# Reading a minibinder's interface with biotin carboxyl carrier protein

The surface this binder covers includes a helix, the exposed edge of a strand, and a patch of strands and loops with hydrophobic side chains. It belongs to the biotin carboxyl carrier protein of acetyl-CoA carboxylase from Alphaproteobacteria.

Target sequence: MFGFNIDKIVKQLNKLLDETGLTEIEYQVRGKKIKVSRNIPPQQSQFLKTETRTEKSQLPKDHKNAITSPMVGTIYLGNDPKSEPFVKPGDKIQKGQALLIIEAMKTMNPINAPRAGTVTKILVKNEQPVEFGEELLLIE

Starting minibinder, 90 residues: SNYLSEEEIDRMVEEVLEKEKRKVRKFIKRGGKRLIFLVNISMEHEEQLRLRFLRLVRKLMKFLKEQGRKFDVKASLYADYAQILIVIEN

Structure prediction before any mutation:
């Protein structure tokens, strides 16, 4: 329903799904999220998210140094238990770089660096259950 | 502004692709149960990022299909970065 630009992008993504057999692509721009999928009826599992209010937004309010979980789920630090973690303390990271994977309800979701920096500490263990907003690792 | 050439984009795609192919081949050779990995790419210009993403996903999916294993791929495309989550199972 939006402008010509979105229609062009959706066509490109649909063509990619058709050509490759990929089941799902998520496209997000300007705060809007579009999911292109072959398997999806109109989705409806809608979950109530606990909104975290920053009413006490003093100066130490930001999660600038902490990366928090966007959902309830299980954390994976690496490819498998025998492999090295995706990141470890001392690693330099770039904005958008995936740091962890969180699995929730059969869905694997990357947790990305919100900015460039250096990993200083990993606060969770592989396969650890976490809650919404739980701190996962520290960067600076 | 520095708009990359098509040849430069193709080179970037091939570099990432070869890295990921090595991971998959190593996994297959060792007979692991499940491999979870992420491919991240970022670029300044959204249009070139999208082009790189489309080319990479197309080639990566072709490679994954040739391996004869069950796999799932989830891809996310943003304005200045993209991610490809790959799960391969035996």
């Amino acid at each position: 329903m939006f402008g010509f630009n979105i229609d062009k992008i959706v066509k490109q993504l649909n063509k990619l799904l058709d050509e490759t057999g990929l089941t799902e692509i998520e496209y997000q721009v300007r705060g809007k999220k579009i999911k292109v999928s072959r398997n999806i009826p109109p989705q409806q599992s809608q979950f109530l998210k606990t909104e975290t209010r920053t009413e006490k937004s003093q100066l130490p309010k930001d999660h600038k140094n902490a990366i928090t979980s966007p959902m309830v789920g299980t954390i994976y630090l690496g490819n498998d238990p025998k492999s090295e973690p995706f990141v470890k303390p001392g690693d330099k990271i770039q904005k958008g770089q995936a740091l962890l994977i969180i699995e929730a309800m059969k869905t694997m979701n990357p947790i990305n660096a919100p900015r460039a920096g250096t990993v200083t500490k990993i606060l969770v263990k592989n396969e650890q259950p976490v809650e919404f907003g739980e701190e996962l690792l520290l960067i600076e | 502004s520095n708009y990359l050439s098509e040849e430069e984009i193709d080179r970037m795609v091939e570099e990432v692709l070869e890295k990921e192919k090595r991971k998959v081949r190593k996994f297959i050779k060792r007979g692991g149960k499940r491999l979870i990995f992420l491919v991240n790419i970022s670029m300044e210009h959204e249009e070139q990022l999208r082009l790189r993403f489309l080319r990479l996903v197309r080639k990566l999916m072709k490679f994954l299909k040739e391996q004869g294993r069950k796999f799932d791929v989830k891809a996310s495309l943003y304005a200045d970065y993209a991610q490809i989550l790959i799960v391969i199972e035996n």

Every complex here is modelled, and every binding outcome is a prediction rather than a measurement. Each candidate adds binder mutations to the incumbent, the best design so far, and they carry forward only if the candidate takes its place.

## The binder's strands and second helix

In the starting binder, Arg34 rests against target Met108, and Ser42 grazes target Gln94. How does R34P+S42E, in the first strand, affect recognition of the target?

Predicted recognition suffers, and the candidate has no reliable placement on the target. Proline may disturb the strand's backbone, or glutamate may bring an unwelcome charge, but the two effects cannot be separated.

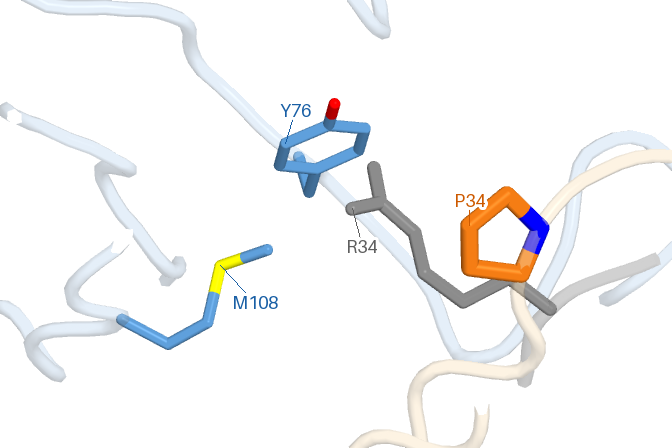
R34P near target Tyr76 and Met108, with the old side chain gray, the new one orange and target residues blue. These views use one predicted model apiece and draw its polar contacts as dashes; the description keeps to bonds found in a majority of the models.

The binder's first strand also lays Leu35 against target Asn79, while Ala75 in its second strand shares a backbone hydrogen bond with target Glu26. Which better describes L35H+A75S: stronger than the incumbent, or weaker?

Much weaker, by prediction, with no trustworthy contacts to inspect. Both mutations make a nonpolar position more polar, which could be costly if the new groups are buried without hydrogen-bond partners.

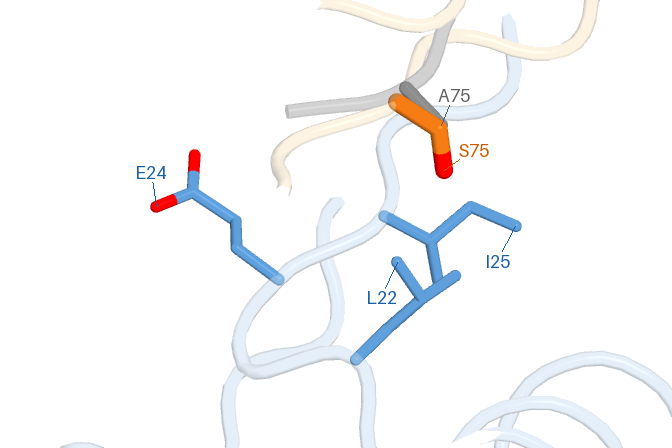
A75S with target Leu22, Glu24 and Ile25.

Glu46 in the binder's second helix only brushes target Tyr27, as Val87 in its third strand does target Met108. Is E46V+V87M a stronger binder than the incumbent?

No, it is predicted to be far weaker, and its position on the target is uncertain. Such light original contacts do not explain so large a loss.

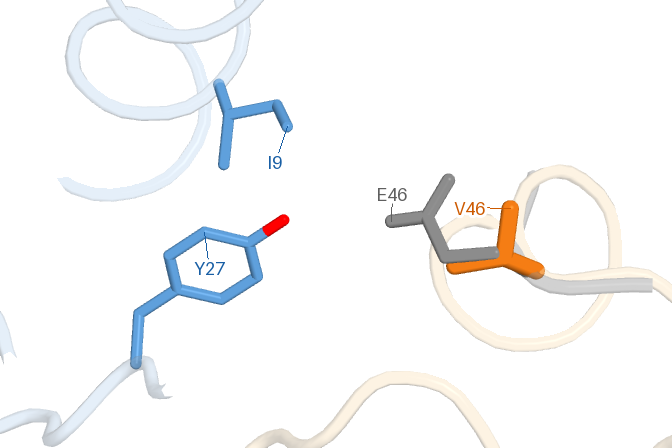
E46V laid onto the earlier design's pose, with target Ile9 and Tyr27.

Binder Ala75 pairs with target Glu26 through its backbone, which a side-chain swap can in principle preserve. So if we introduce A75M alone, does binding go down?

Yes, predicted binding drops, and no dependable complex emerges. A plausible reason is that the closely paired strands leave too little room for methionine.

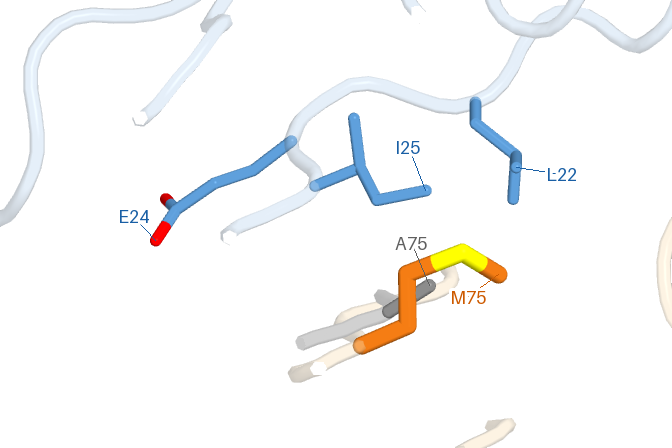
A75M with target Leu22, Glu24 and Ile25.

Ile36 in the binder's first strand hydrogen-bonds through its backbone to target Asn79 and leans on Met108. Lys74 in the second strand skims target Glu24, Thr107 and Met108. What is the effect of I36Y+K74E on recognition?

Modelled recognition suffers greatly, and the bound arrangement is unresolved. Either tyrosine's bulky, hydroxyl-bearing ring or the new negative charge near target Glu24 could be responsible.

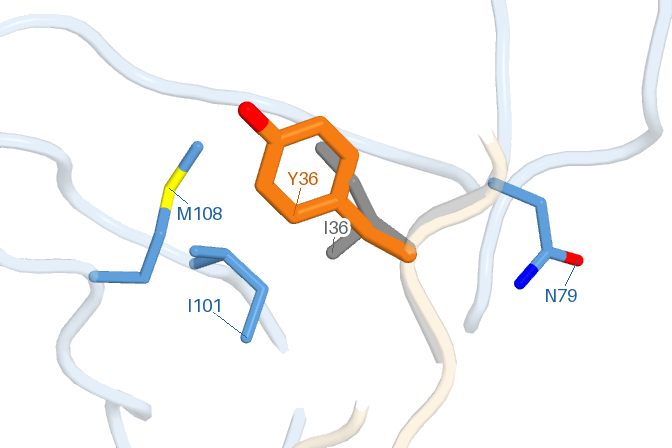
I36Y laid onto the earlier design's pose, with target Asn79, Ile101 and Met108.

Binder Met43 sits in a loop with no lasting target contact, whereas Arg50 in the second helix lies against target Ile9 and hydrogen-bonds to Gln12. How well does M43I+R50F recognise the target?

Less well than the incumbent, according to the prediction, which offers no secure placement. Phenylalanine cannot supply arginine's hydrogen bond, a possible cause, although the loop mutation may contribute.

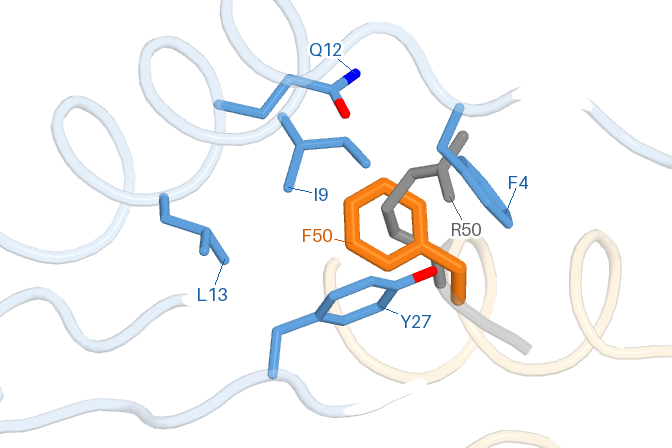
R50F among target Phe4, Ile9, Gln12, Leu13 and Tyr27.

## The target's loops and strand edge

Phe27 in the binder's first helix has no consistent target partner. Gln83 in its third strand touches target Pro110 and hydrogen-bonds to Asn112. Does F27K+Q83N make a stronger binder or a weaker one?

A far stronger one in the prediction, so both mutations carry forward in a new incumbent. Binder Lys27 meets target Asn79 and hydrogen-bonds to target Ser83. Binder Asn83 bonds to the backbone of target Gly96 and rests on Ala98.

Elsewhere, binder Ile36 reaches target Phe86, binder Phe37 touches target Asn79, and binder Val73 pairs its backbone with target Thr23. A polar residue facing the loop and a shorter amide on the strand may let the surfaces settle closer, but neither mutation can claim the gain alone.

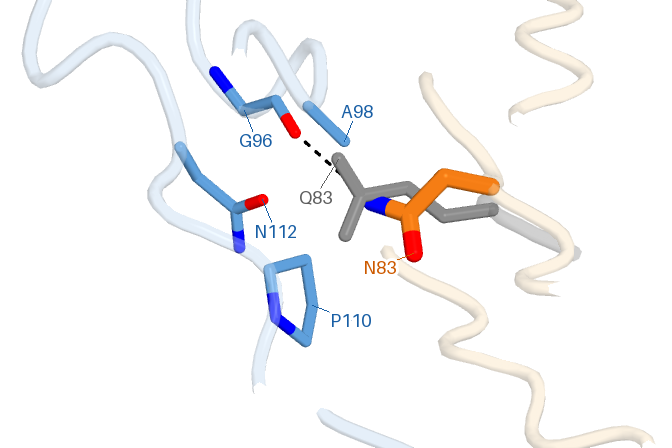
Q83N with target Gly96, Ala98, Pro110 and Asn112.

Besides that backbone bond to target Thr23, Val73 in the binder's second strand nestles against target Leu22. Is V73K stronger than the incumbent?

No, it is computed to be much weaker, with no convincing bound arrangement. A long, charged lysine is probably a poor substitute for a compact hydrophobic group beside leucine.

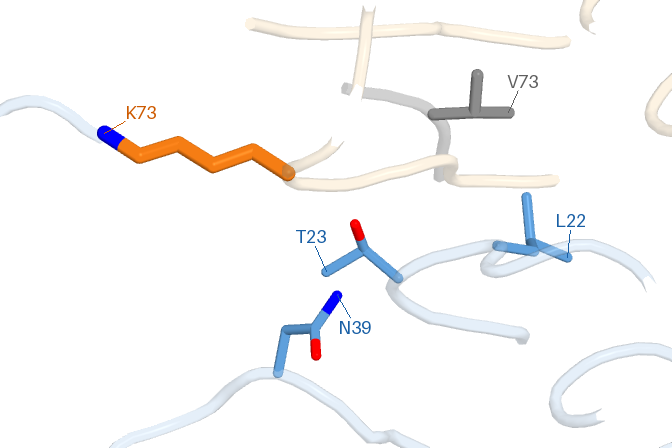
V73K laid onto the earlier design's pose, with target Leu22, Thr23 and Asn39.

Binder Lys27 touches target Asn79 and hydrogen-bonds to target Ser83. If we shorten it with K27S, does binding fall?

No, predicted binding holds about steady, and the incumbent keeps its lysine. The serine hydrogen-bonds to target Asp80, and binder Arg30 gains contact with target Lys82, while binder Tyr78 and Tyr81 lose hydrogen bonds. Lysine's particular contacts therefore seem replaceable. Whether the earlier gain comes from removing phenylalanine, from Q83N or from both remains open.

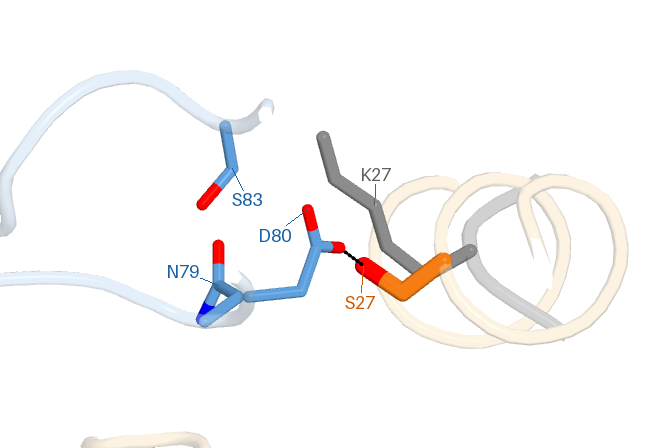
K27S with target Asn79, Asp80 and Ser83.

In the incumbent, binder Ala75 pairs its backbone with target Glu24 and Glu26. What does A75V do to affinity?

It sharply reduces predicted affinity. The backbone bonds survive and valine adds contact with target Leu22, but binder Lys27 loses target Asn79 and Ser83, and binder Arg34 loses its hydrogen bond to target Tyr76. The branched side chain may shift the binder enough to loosen distant contacts. Together with A75M, this suggests a space suited to alanine.

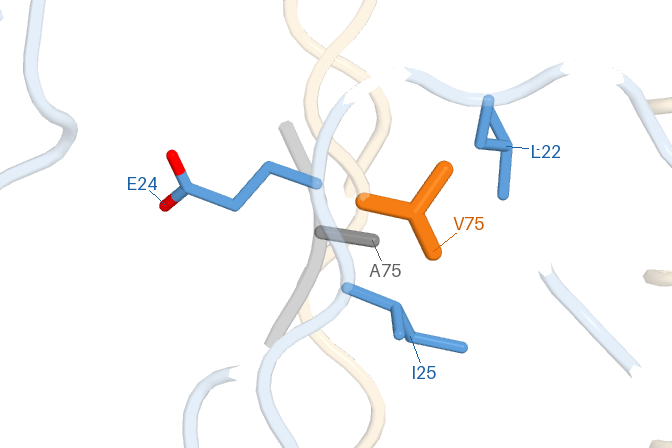
A75V with target Leu22, Glu24 and Ile25.

Nearby, binder Val73 still sits against target Leu22 and pairs with Thr23. How does a negative charge here, V73E, affect recognition?

Predicted recognition suffers badly, and the candidate cannot be placed with confidence. Since both charges fare poorly, the likely problem is putting any charge into this hydrophobic contact.

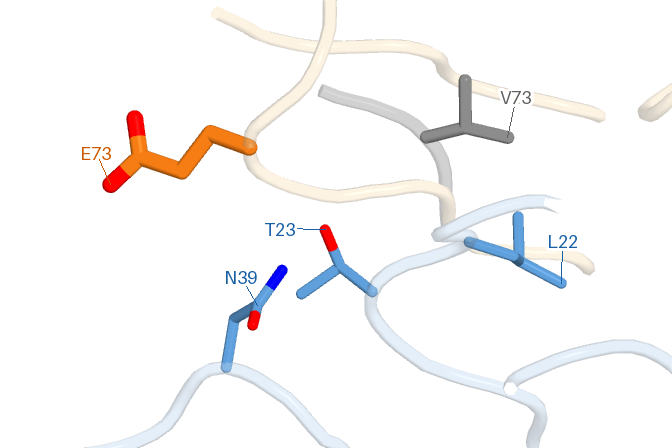
V73E laid onto the earlier design's pose, with target Leu22, Thr23 and Asn39.

## The first strand and the wider interface

Phe37 in the binder's first strand lies against target Asn79. Is F37W better described as stronger or weaker than the incumbent?

Weaker, in the prediction. Tryptophan only grazes target Asn79, binder Ile36 loses its backbone hydrogen bonds to that residue, and binder Lys27 loses its bond to target Ser83. The larger ring seems to disturb the fit against this loop.

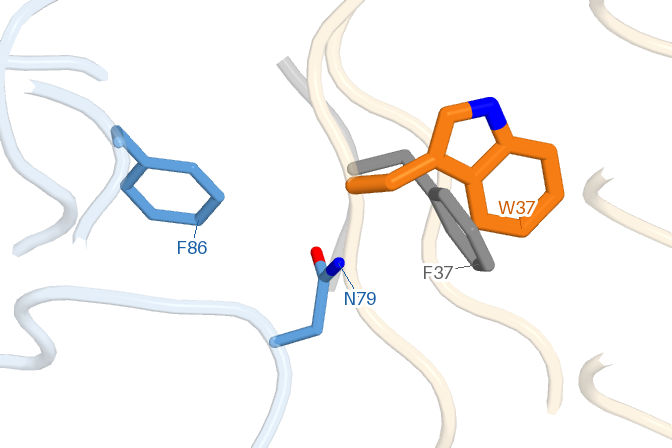
F37W with target Asn79 and Phe86.

Next door, binder Ile36 touches target Tyr76, Phe86 and Met108 while its backbone holds Asn79. Is I36F a stronger binder than the incumbent?

Yes, it is predicted to be stronger, and I36F joins F27K+Q83N in the incumbent. Phenylalanine keeps the backbone bonds and the contacts with target Tyr76 and Met108, and trades Phe86 for Ile101. Binder Leu38 gains target Leu99 and Leu100, although binder Val73 loses its bond to target Thr23. The nonpolar ring probably fills this patch better. The earlier tyrosine differs by a hydroxyl and comes with K74E in another background, so its result does not rule out a ring here.

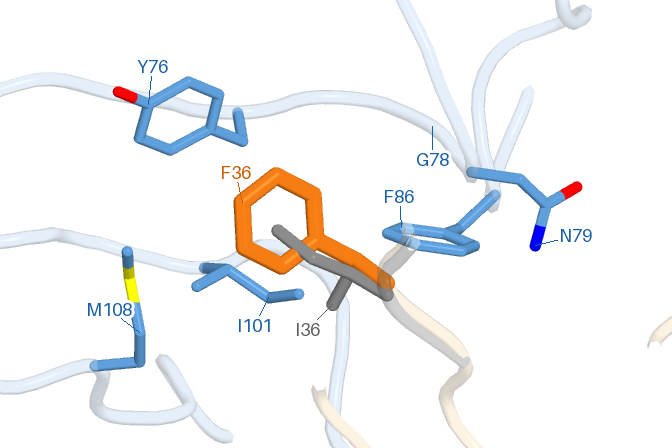
I36F among target Tyr76, Gly78, Asn79, Phe86, Ile101 and Met108.

Over in the second helix, binder Glu46 now forms a salt bridge with target Arg30. So if we introduce E46D, does binding go down?

Yes, predicted binding drops steeply. Aspartate finds no stable partner, and despite new contacts around target Thr20, Gly21 and Thr23, binder Phe36 loses its backbone pairing with target Asn79. The charge is unchanged, but a side chain one carbon shorter apparently cannot maintain the bridge.

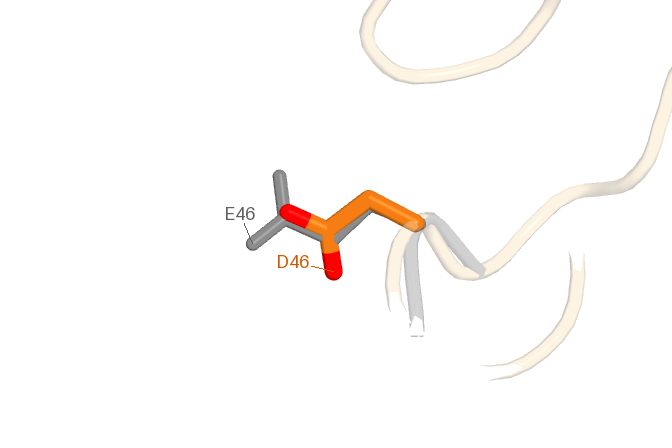
E46D with the old binder laid onto the new pose and no target residues drawn.

Binder Phe36 covers target Tyr76, Ile101 and Met108, and both it and binder Phe37 engage target Asn79. It may be a basic question, but what does F36G+F37D do to affinity?

It greatly reduces expected affinity, leaving no credible complex. Removing both rings probably sacrifices packing, and glycine and aspartate are also poor strand formers. Their separate shares are unknown.

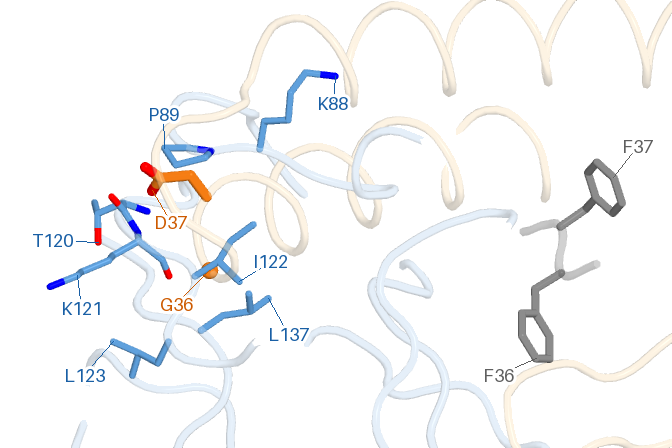
F36G+F37D laid onto the earlier design's pose, with target residues including Lys88, Pro89, Ile122 and Leu137.

While binder Phe36 occupies that hydrophobic patch, binder Lys74 hydrogen-bonds to the backbone of target Met108. What happens to recognition with F36T+K74M?

It suffers severely in the prediction, and the new contacts cannot be read reliably. Threonine offers less nonpolar surface, and methionine lacks lysine's side-chain hydrogen-bond donor, so either could account for the loss.

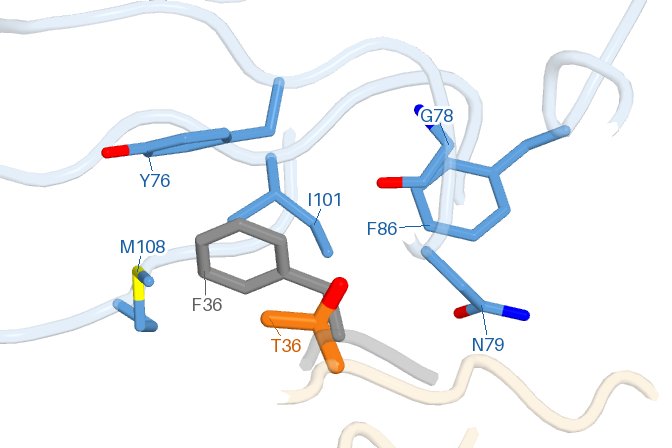
F36T among target Tyr76, Gly78, Asn79, Phe86, Ile101 and Met108.

## The target's helix and flanking loops

Leu54 in the binder's second helix rests on Gln12 and Leu16 of the target's helix. Which is L54M: a stronger binder than the incumbent, or a weaker one?

Neither, as its predicted binding is about equivalent, and leucine stays. Methionine touches the same target residues, suggesting that a flexible hydrophobic side chain of similar size can do the same job.

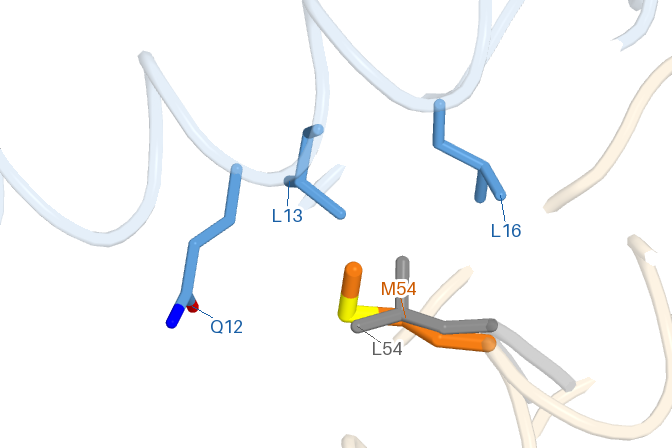
L54M with target Gln12, Leu13 and Leu16.

Asn40 in the binder's first strand fits against target Gln97 and Ala98 and hydrogen-bonds to the latter's backbone. Is N40Q stronger than the incumbent?

No, it is predicted to be far weaker. Glutamine keeps the hydrogen bond but loses the packing, and binder Lys27 exchanges target Asn79 and Ser83 for a salt bridge with Asp80. The extra carbon may preserve the bond only at the expense of a close fit.

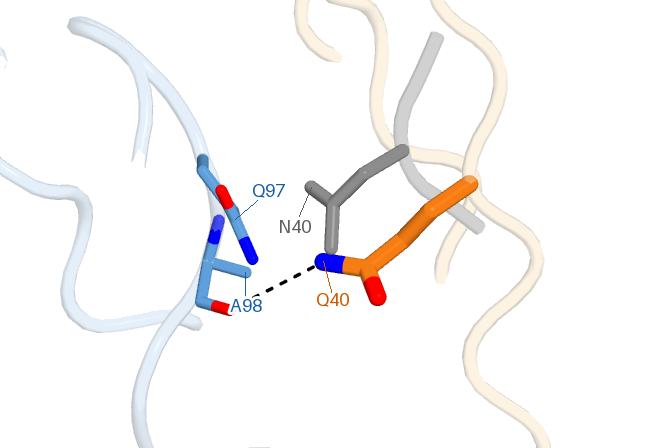
N40Q with target Gln97 and Ala98.

Binder Glu46 bridges to target Arg30, and binder Val73 touches target Leu22. If we introduce E46D+V73L, does binding decline?

Yes, computed binding falls a long way. Leucine keeps the contact with target Leu22 and adds backbone bonds to Thr23, but aspartate again lacks a steady partner, and binder Phe36 and Phe37 lose contacts with target Asn79. E46D alone produces a large loss, so leucine evidently fails to rescue it, while its own effect remains unknown.

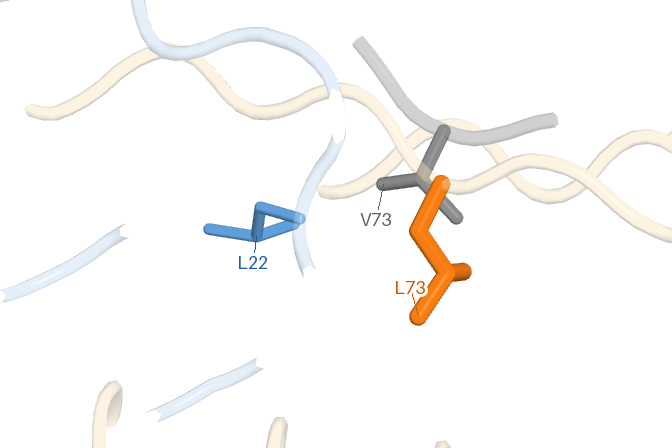
V73L beside target Leu22.

## The interface as a whole

The best design overall is F27K+I36F+Q83N, which is predicted to bind far better than the start and has a confidently modelled interface.

Its sequence: SNYLSEEEIDRMVEEVLEKEKRKVRKKIKRGGKRLFFLVNISMEHEEQLRLRFLRLVRKLMKFLKEQGRKFDVKASLYADYANILIVIEN

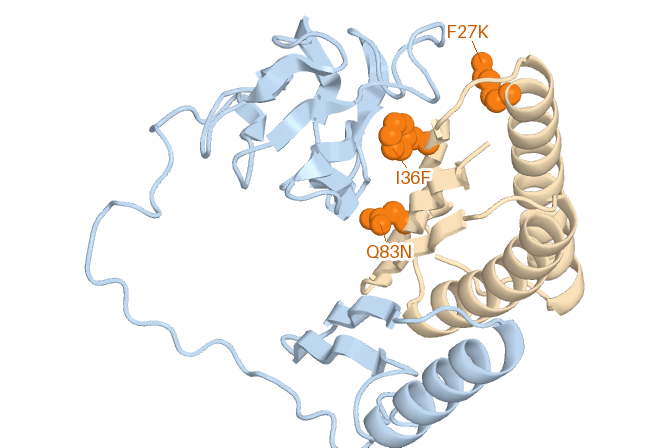
The whole final complex, with the target pale blue, the binder pale orange and side chains that differ from the start as orange spheres.

On the binder's first strand, the predictions favor phenylalanine at 36 against target Tyr76, Ile101 and Met108, with its backbone bonded to Asn79. They prefer phenylalanine to tryptophan at binder position 37. They also favor a polar residue at binder position 27, either lysine or serine, in combination with asparagine at 83.

Along the target's strand edge, they favor a small alanine at binder position 75 and a hydrophobic residue such as valine at 73. Against the target's helix, leucine and methionine serve about equally at binder position 54. Polar side chains need a matching reach, with binder Glu46 extending to target Arg30 and binder Asn40 fitting against target Ala98.

The predictions argue against a charge at binder position 73, extra bulk at 75 or 37, a shorter acid at 46 and a longer amide at 40. Paired mutations also suggest, less firmly, avoiding small residues at 36 and keeping the arginines at 34 and 50.